# Side-chain requirements of a minibinder against a Flavobacterium DUF11 protein

The target is a DUF11 domain-containing protein from Flavobacterium, and the sequence used here may represent a single domain of it.

Target sequence: MITGVSFAQSGSCNATLIVENNGNVRSTPVDGTYYSLILTNNGASTDTFLLSAKNSNSSCANTDGSPTGTNVSLTTNFINSEKSPISEMTLSPGQSVNFYLHITVPTGTPADKWSCNRIMATSKNCTNYSTDTVLHTYVINPVND

The site is built mainly from strands and loops, and combines aromatic and aliphatic surface with polar and charged side chains. The design set against it is a 72-residue minibinder.

Starting sequence: VPSRRYRYFRVTASNAEELAEKAAELLREKVGAEVSIRRKPGAVILKIRYDGRTVYLAIPDGASEFSFRVEV

A model of the two together, with the target as the first chain:
């Protein structure tokens, strides 16, 4: 019996996940914010990518110099351009798709702190293949607005 | 949710305080914004007021460049 999962089709898996306009660093009030994301399938076969987001209190490859110290955890939800929740996307070779990560601030989250989120798109075609990007969100204290 | 029109800016400097000062100068000159700067643990914060709104930008410590946008 087949005990494995789908292996790479003809050609290697290759994908790119980026934030539009390199907007990986944002601030948010308690109402939340949105990151505009673009996933591109650079591979030779149609592939389905599972979307995930993970909060981190450790270093997240901070090329922008943002802190990696004591971070807060924020709530994440992936949505398409029509604001419907999504958890995966199927892309043809060469296809790019724009989608969004909605960041919200859980009640009781301390303000004046950073959050670090690793956003991943994981291939269903290739075992252990994913592409990622890292987001840094600062929680603004809204008291003196 | 999606705001439709943005002006984009990018500044470079050796630290977050200098980045904030350059960003504030651009915002005052190009956008006509009122900008104040506050140091917080791990970030330098710009409080920006223009067109009846208040917006906050956070510049992380350790940054040597800062890209930002304002809705127009």
């Amino acid at each position: 019996m087949i005990t494995g999962v789908s292996f790479a089709q003809s050609g290697s898996c290759n994908a790119t996940l980026i934030v539009e306009n390199n907007g990986n660093v944002r601030s948010t009030p308690v109402d939340g914010t949105y990151y505009s994301l673009i996933l591109t399938n650079n591979g030779a076969s149609t592939d389905t990518f599972l979307l995930s987001a993970k909060n981190s209190n450790s270093s997240c490859a901070n090329t922008d110099g943002s802190p990696t110290g004591t971070n807060v955890s924020l709530t994440t939800n992936f949505i398409n351009s029509e604001k419907s929740p999504i958890s995966e996307m199927t892309l043809s070779p060469g296809q790019s798709v724009n989608f969004y990560l909605h960041i919200t601030v859980p009640t009781g989250t301390p303000a004046d702190k950073w959050s670090c989120n690793r956003i991943m798109a994981t291939s269903k075609n290739c075992t252990n293949y994913s592409t990622d990007t890292v987001l840094h969100t600062y929680v603004i204290n809204p008291v003196n607005d | 949710v999606p705001s439709r029109r943005y002006r984009y800016f990018r500044v470079t400097a050796s630290n977050a305080e200098e980045l904030a000062e350059k960003a504030a100068e651009l915002l005052r000159e190009k956008v006509g914004a009122e900008v104040s700067i506050r140091r917080k643990p791990g970030a330098v914060i710009l409080k920006i007021r223009y067109d009846g709104r208040t917006v906050y930008l956070a510049i992380p410590d350790g940054a040597s460049e800062f890209s930002f946008r304002v809705e127009v």

At the start, binder Ala43 and Ala58 lie against target Trp114 and Tyr138, while binder Gly42 and Tyr56 form backbone hydrogen bonds to target Trp114 and Ser27, respectively. Binder Lys40 pairs with target Asp112.

All structures and binding outcomes are computed predictions, untested by experiment. Each step edits the template, meaning the best design so far, and is judged against it.

## The aromatic patch and its borders

Step 1 changes binder alanine 43 to isoleucine in strand 3, and predicted affinity decreases. The alanine methyl rests on target Trp114 and Tyr138, whereas the isoleucine variant cannot be placed reliably. A hydrophobic group ordinarily suits aromatic rings, so the likely difficulty is the bulk of the branched side chain. The template keeps alanine.

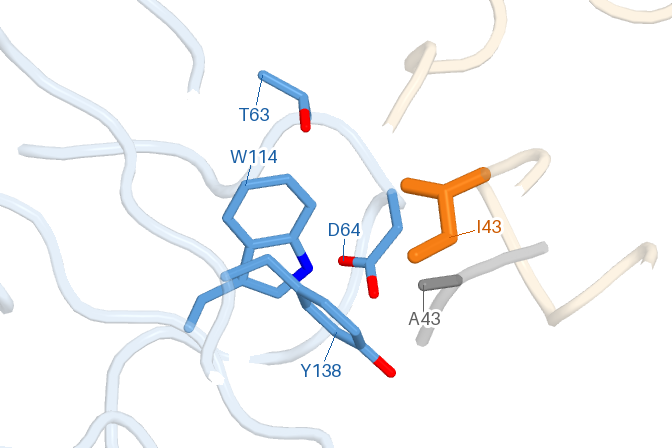
Alanine 43 to isoleucine near target Trp114 and Tyr138, with the old side chain in gray, the new one in orange and target residues in blue. The close-ups each come from a single predicted structure, whose polar contacts are dashed; only those that persist from model to model count as bonds in the text.

Step 2 combines proline 41 to arginine, isoleucine 45 to aspartate, isoleucine 59 to glutamate and alanine 63 to tyrosine. Predicted binding is greatly reduced, and no dependable complex emerges. In the template, binder Ile45 in strand 3 contacts target Tyr138. Binder Ile59 in strand 4 only grazes target Trp114, and the loop residues Pro41 and Ala63 brush target Asp112 and the Asp64 region, respectively. Replacing hydrophobic strand residues with acids could disturb either the interface or the fold, but no single edit is isolated. None is retained.

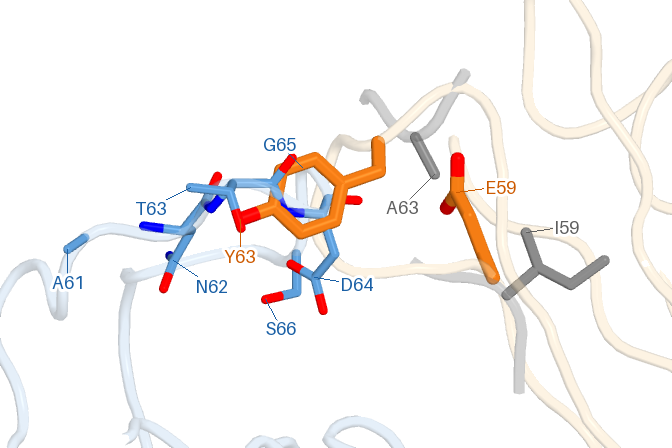
Alanine 63 to tyrosine and isoleucine 59 to glutamate, overlaid on the template pose beside target Ala61 through Ser66.

Step 3 changes binder alanine 43 to lysine, which is predicted to impair binding severely. The close fit against target Trp114 and Tyr138 gives way to an uncertain placement. Lysine adds both length and charge, and together with the isoleucine result this suggests a space suited to a very small group. Alanine stays.

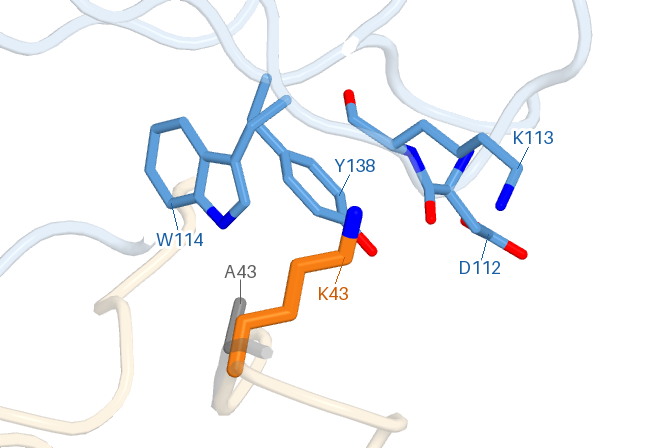
Alanine 43 to lysine, laid onto the template pose with target Asp112, Lys113, Trp114 and Tyr138.

Step 4 changes binder arginine 69 to leucine in strand 5, leaving predicted binding essentially unchanged. The arginine sits near the like charge of target Arg26, while leucine contacts target Asn21. Elsewhere, binder Gly62 gains a main-chain hydrogen bond with target Gly65, but binder Tyr8 loses its hydrogen bond and packing with Asn21. These gains and losses may cancel, and the template retains arginine.

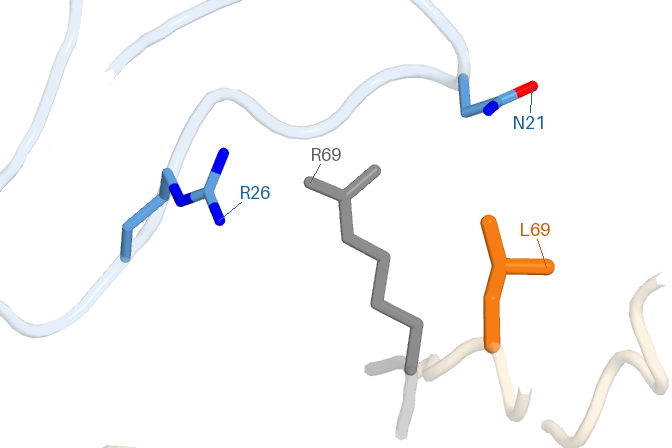
Arginine 69 to leucine, with target Asn21 and Arg26.

Step 5 introduces lysine 40 to serine, isoleucine 45 to tryptophan, proline 60 to glutamine and arginine 69 to glutamate. Predicted affinity decreases sharply, with no trustworthy bound arrangement. Serine cannot reproduce the salt bridge from binder strand 2 to target Asp112, and tryptophan adds bulk beside target Tyr138. Glutamine replaces a compact ring in strand 4 that lies on target Val25, Ser66 and Trp114. Any of these could outweigh an attraction between the new glutamate and target Arg26. The set is discarded.

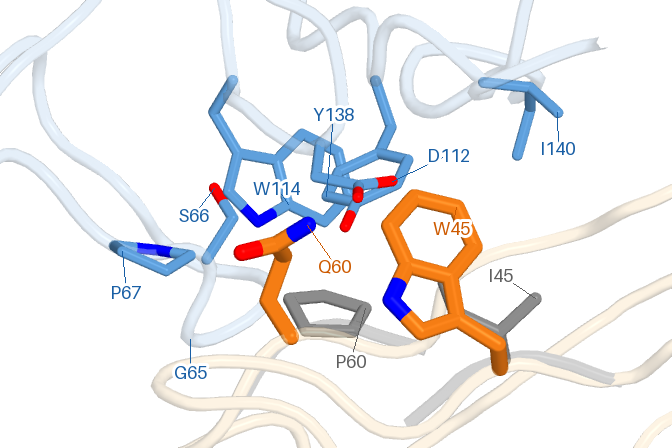
Proline 60 to glutamine and isoleucine 45 to tryptophan, superimposed on the template pose near target Ser66, Trp114, Tyr138 and Ile140.

## The amino-terminal segment and the binder sheet

Step 6 changes serine 3 to phenylalanine in the binder's amino-terminal loop, and predicted affinity increases. Serine has no persistent partner, whereas the phenyl ring lies against target Tyr34, Ile79, Ser81, Lys83 and Tyr100. Covering these rings and aliphatic groups plausibly extends the interface without crowding its center. Binder Tyr56 also gains contact with target Pro142, and binder Arg69 meets target Arg26 and hydrogen bonds to the Tyr34 backbone, although binder Tyr8 loses its hydrogen bond to target Asn21. This variant becomes the template.

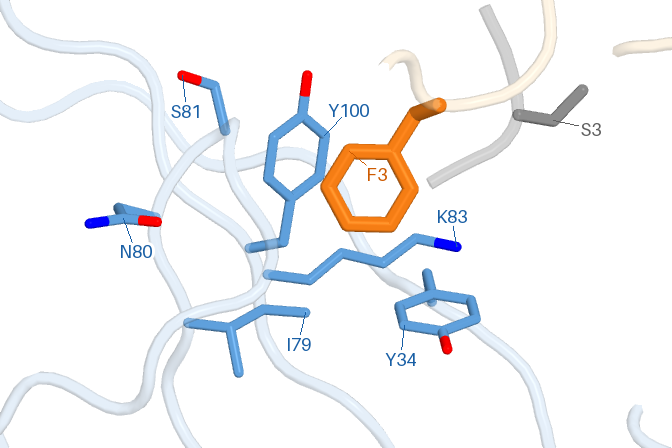
Serine 3 to phenylalanine, with the earlier binder laid onto the new pose near target Tyr34, Ile79, Ser81, Lys83 and Tyr100.

Step 7 combines phenylalanine 3 to proline, lysine 40 to phenylalanine, alanine 43 to serine and alanine 58 to glutamate. The combination is predicted to impair binding greatly, and its position on the target is unresolved. It removes the newly added ring and the charge that pairs with target Asp112. It also puts polar groups where the alanines of strands 3 and 4 meet target Trp114 and Tyr138. Burying glutamate there is probably costly, though the effects cannot be separated. The template stands.

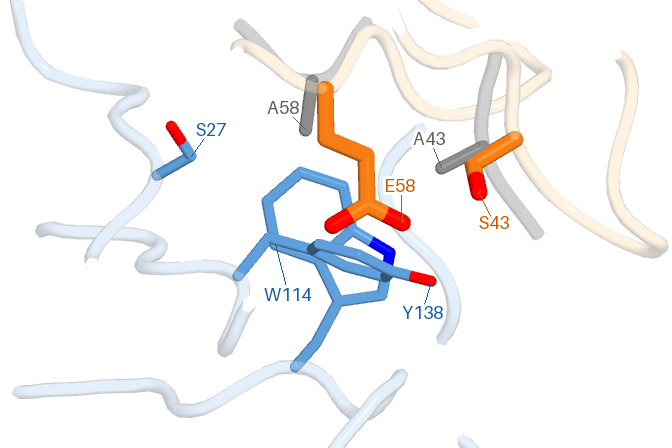
Alanine 58 to glutamate and alanine 43 to serine, placed on the template pose with target Ser27, Trp114 and Tyr138.

Step 8 changes binder tyrosine 8 to glutamine in strand 1, and predicted binding is reduced. Both side chains contact target Asn21, so the local contact does not explain the difference. Farther away, binder Phe3 loses target Tyr34, Ile79 and Lys83, while binder Arg38, Pro41 and Gly62 gain interactions with target Asp145, Tyr138 and Gly65, respectively. The binder may settle differently, at the expense of the phenylalanine patch. Tyrosine is kept.

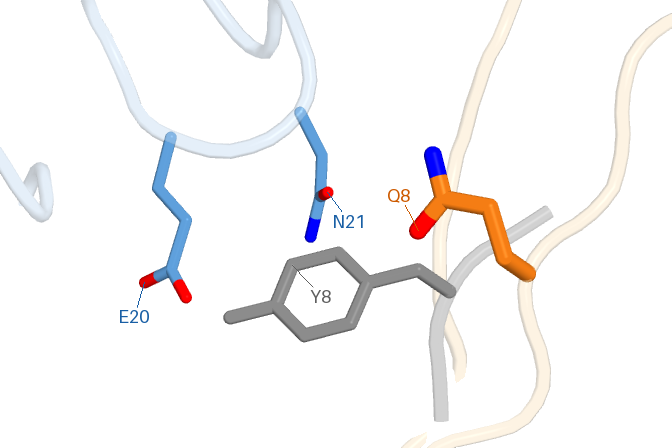
Tyrosine 8 to glutamine, beside target Glu20 and Asn21.

Step 9 makes four strand edits: arginine 38 to tyrosine, lysine 40 to glutamine, leucine 57 to threonine and arginine 69 to asparagine. Predicted affinity decreases substantially. Binder Arg38 forms a salt bridge with target Asp145 and a hydrogen bond to the Asn144 backbone, whereas tyrosine hardly reaches Asn144. Binder Gln40 trades the bridge to target Asp112 for contact with Tyr138 and a hydrogen bond to the Asn141 backbone. Binder Asn69 engages target Asn21 in place of Arg26 and Tyr34, position 57 remains marginal, and binder Phe3 loses Tyr34. The missing salt bridges are a plausible cause, which new backbone bonds from binder Pro41 and Gly62 apparently cannot offset. No edit carries forward.

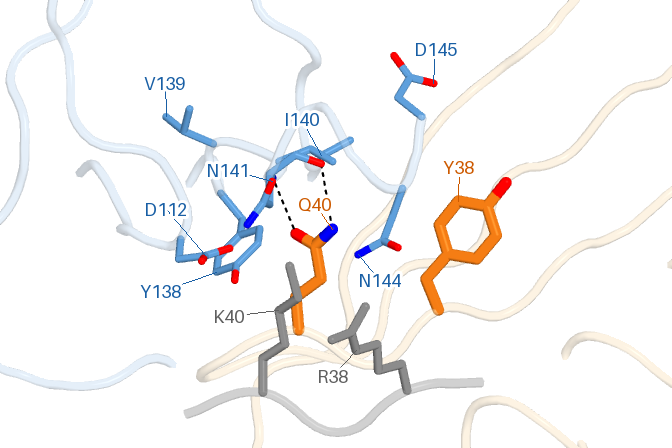
Lysine 40 to glutamine and arginine 38 to tyrosine, with target Asp112, Tyr138, Asn141, Asn144 and Asp145.

Step 10 changes binder serine 67 to tyrosine in strand 5 and is predicted to improve binding. Serine only skims target Asn21, Asn22 and Val25, while tyrosine reaches far enough to rest on Asn22. A flat ring can cover an asparagine side chain, and this added contact probably accounts for the gain. Tyr67 joins Phe3 in the template.

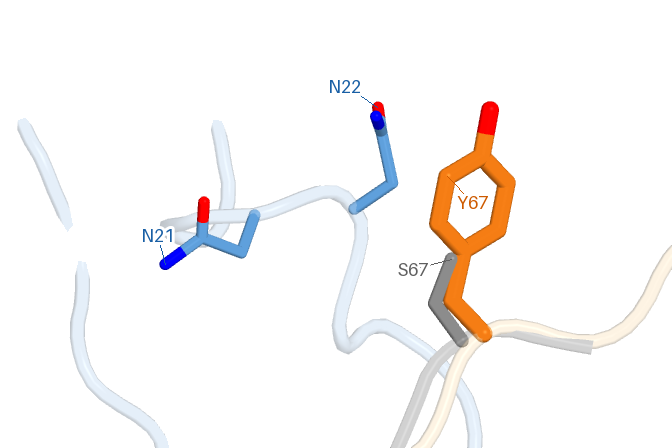
Serine 67 to tyrosine, next to target Asn21 and Asn22.

## The central strands and the target's carboxyl end

Step 11 changes binder alanine 58 to histidine in strand 4, and predicted binding is strongly reduced. Alanine fits against target Trp114 and Tyr138, but the histidine variant finds no convincing placement. As at position 43, there seems to be little room for a larger or more polar group. The template keeps alanine.

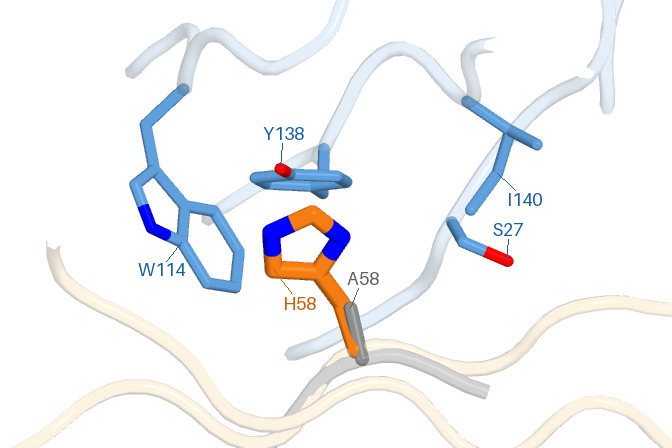
Alanine 58 to histidine, overlaid on the template pose with target Ser27, Trp114, Tyr138 and Ile140.

Step 12 changes binder lysine 47 to tyrosine in strand 3. Predicted affinity decreases. A salt bridge with target Asp145 is exchanged for packing against Asn144, which suggests that a complementary charge is worth more than an aromatic contact at this acidic end of the target. Lysine remains.

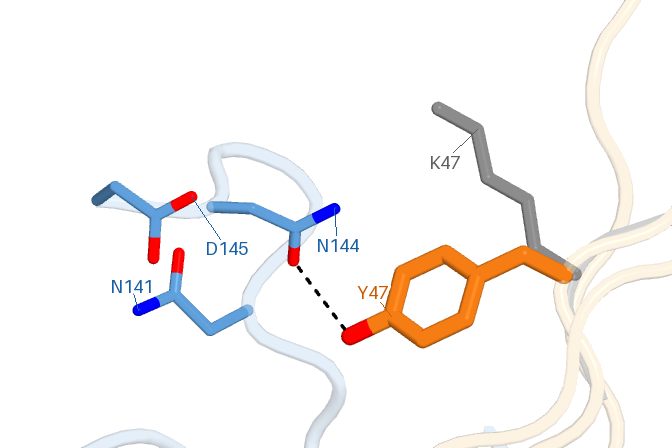
Lysine 47 to tyrosine, near target Asn141, Asn144 and Asp145.

Step 13 changes binder proline 60 to tryptophan in strand 4, and predicted affinity decreases steeply. Proline nestles against target Val25 and Trp114, whereas the variant has no well-defined bound position. The indole may be too large for this space, and losing proline's backbone constraint may also matter. The edit is dropped.

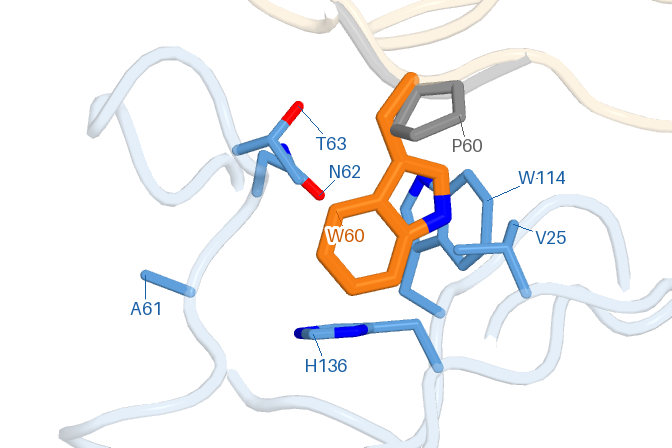
Proline 60 to tryptophan, laid onto the template pose near target Val25, Thr63, Trp114 and His136.

Step 14 changes binder tyrosine 56 to tryptophan, also in strand 4, and predicted binding is about the same. The backbone hydrogen bond to target Ser27 and the contact with Ile140 both persist, and the indole additionally reaches Pro142. This position appears to accommodate either ring without a clear benefit from the larger one, so the template retains tyrosine.

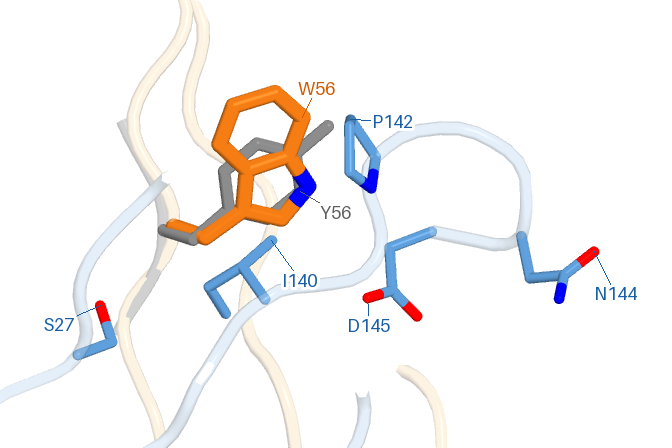
Tyrosine 56 to tryptophan, with target Ser27, Ile140 and Pro142.

Step 15 combines lysine 40 to glutamine, alanine 58 to asparagine, glycine 62 to arginine and tyrosine 67 to aspartate. Predicted binding is much reduced, and the complex cannot be modelled with confidence. The edits remove the charge facing target Asp112 and the ring on target Asn22, and bring an amide to the position beside target Trp114 and Tyr138. Arginine also replaces a flexible loop glycine that lightly touches target Asp64. The asparagine fits the pattern of crowding inferred at position 58, but its share is unknown. The template is unaltered.

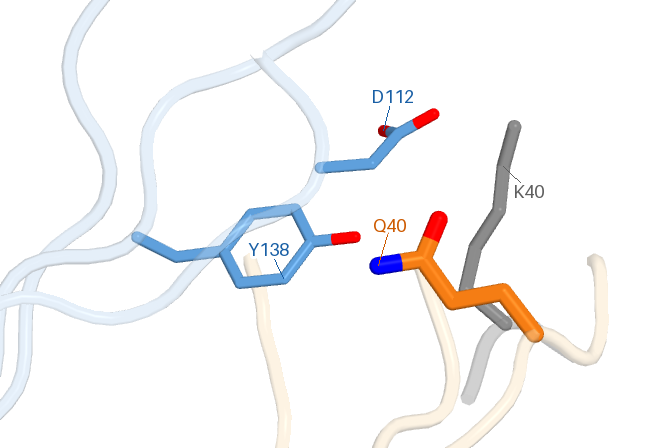
Lysine 40 to glutamine, superimposed on the template pose with target Asp112 and Tyr138.

Step 16 combines valine 1 to asparagine, isoleucine 45 to leucine, isoleucine 48 to valine and valine 55 to serine. Predicted affinity increases. Binder Ile45 contacts target Tyr138, whereas the differently branched leucine reaches Ile140 and Asp145. Binder Lys40 loses packing against target Asp112 but keeps that salt bridge and adds one to Asp145. Binder Pro41 gains contact with Asp112 and a backbone hydrogen bond to Tyr138. The terminal Asn1 only brushes target Tyr34, and strand positions 48 and 55 have no lasting target contact before or after. Leucine is thus a plausible contributor, although no variant tests it alone. All four edits enter the template.

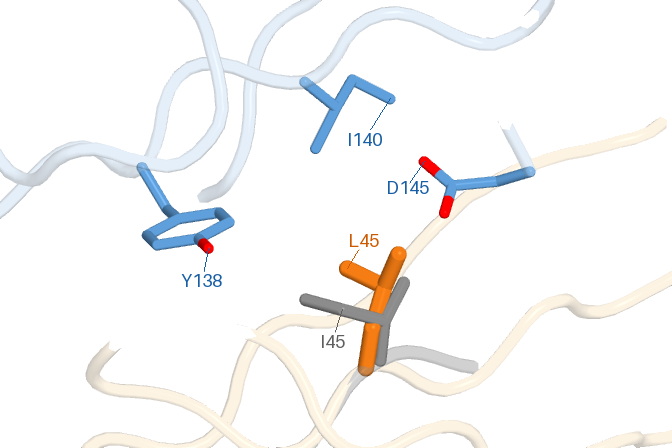
Isoleucine 45 to leucine, with target Tyr138, Ile140 and Asp145.

## The whole interface

The design from step 16 is the best overall, carrying Asn1, Phe3, Leu45, Val48, Ser55 and Tyr67. Its predicted binding is greatly improved over the start, and its interface is modelled with confidence. In this complex the amino-terminal contacts are shared, with binder Pro2 on target Tyr34 and Tyr100 and binder Phe3 on target Lys83.

Final sequence: NPFRRYRYFRVTASNAEELAEKAAELLREKVGAEVSIRRKPGAVLLKVRYDGRTSYLAIPDGASEFYFRVEV

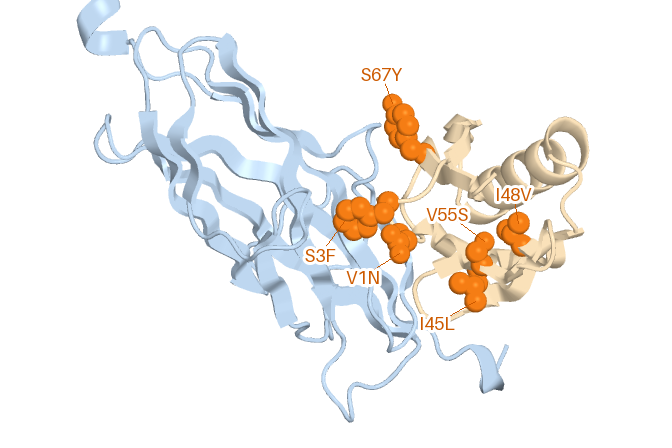
The complete final complex, with the target in pale blue, the binder in pale orange and side chains that differ from the start as orange spheres.

The predictions favor a compact, nonpolar surface against target Trp114 and Tyr138, supplied by binder Ala43, Ala58 and Pro60. Backbone hydrogen bonds from binder Pro41, Gly42, Tyr56 and Gly62 surround this center. Beside it, the preferred designs carry an aliphatic residue at position 45 and an aromatic one at position 56, facing target Ile140. Positive side chains at binder positions 38, 40 and 47 complement target Asp112 and Asp145, although only position 47 is tested alone.

Aromatic rings are favored toward the periphery, with binder Phe3 near target Lys83, Tyr8 on target Asn21 and Tyr67 on target Asn22, while position 69 tolerates either arginine or leucine. The predictions argue against adding bulk or charge over the central aromatic patch and against giving up the salt bridges. They favor growing the interface at its edges, where a short side chain leaves target surface uncovered.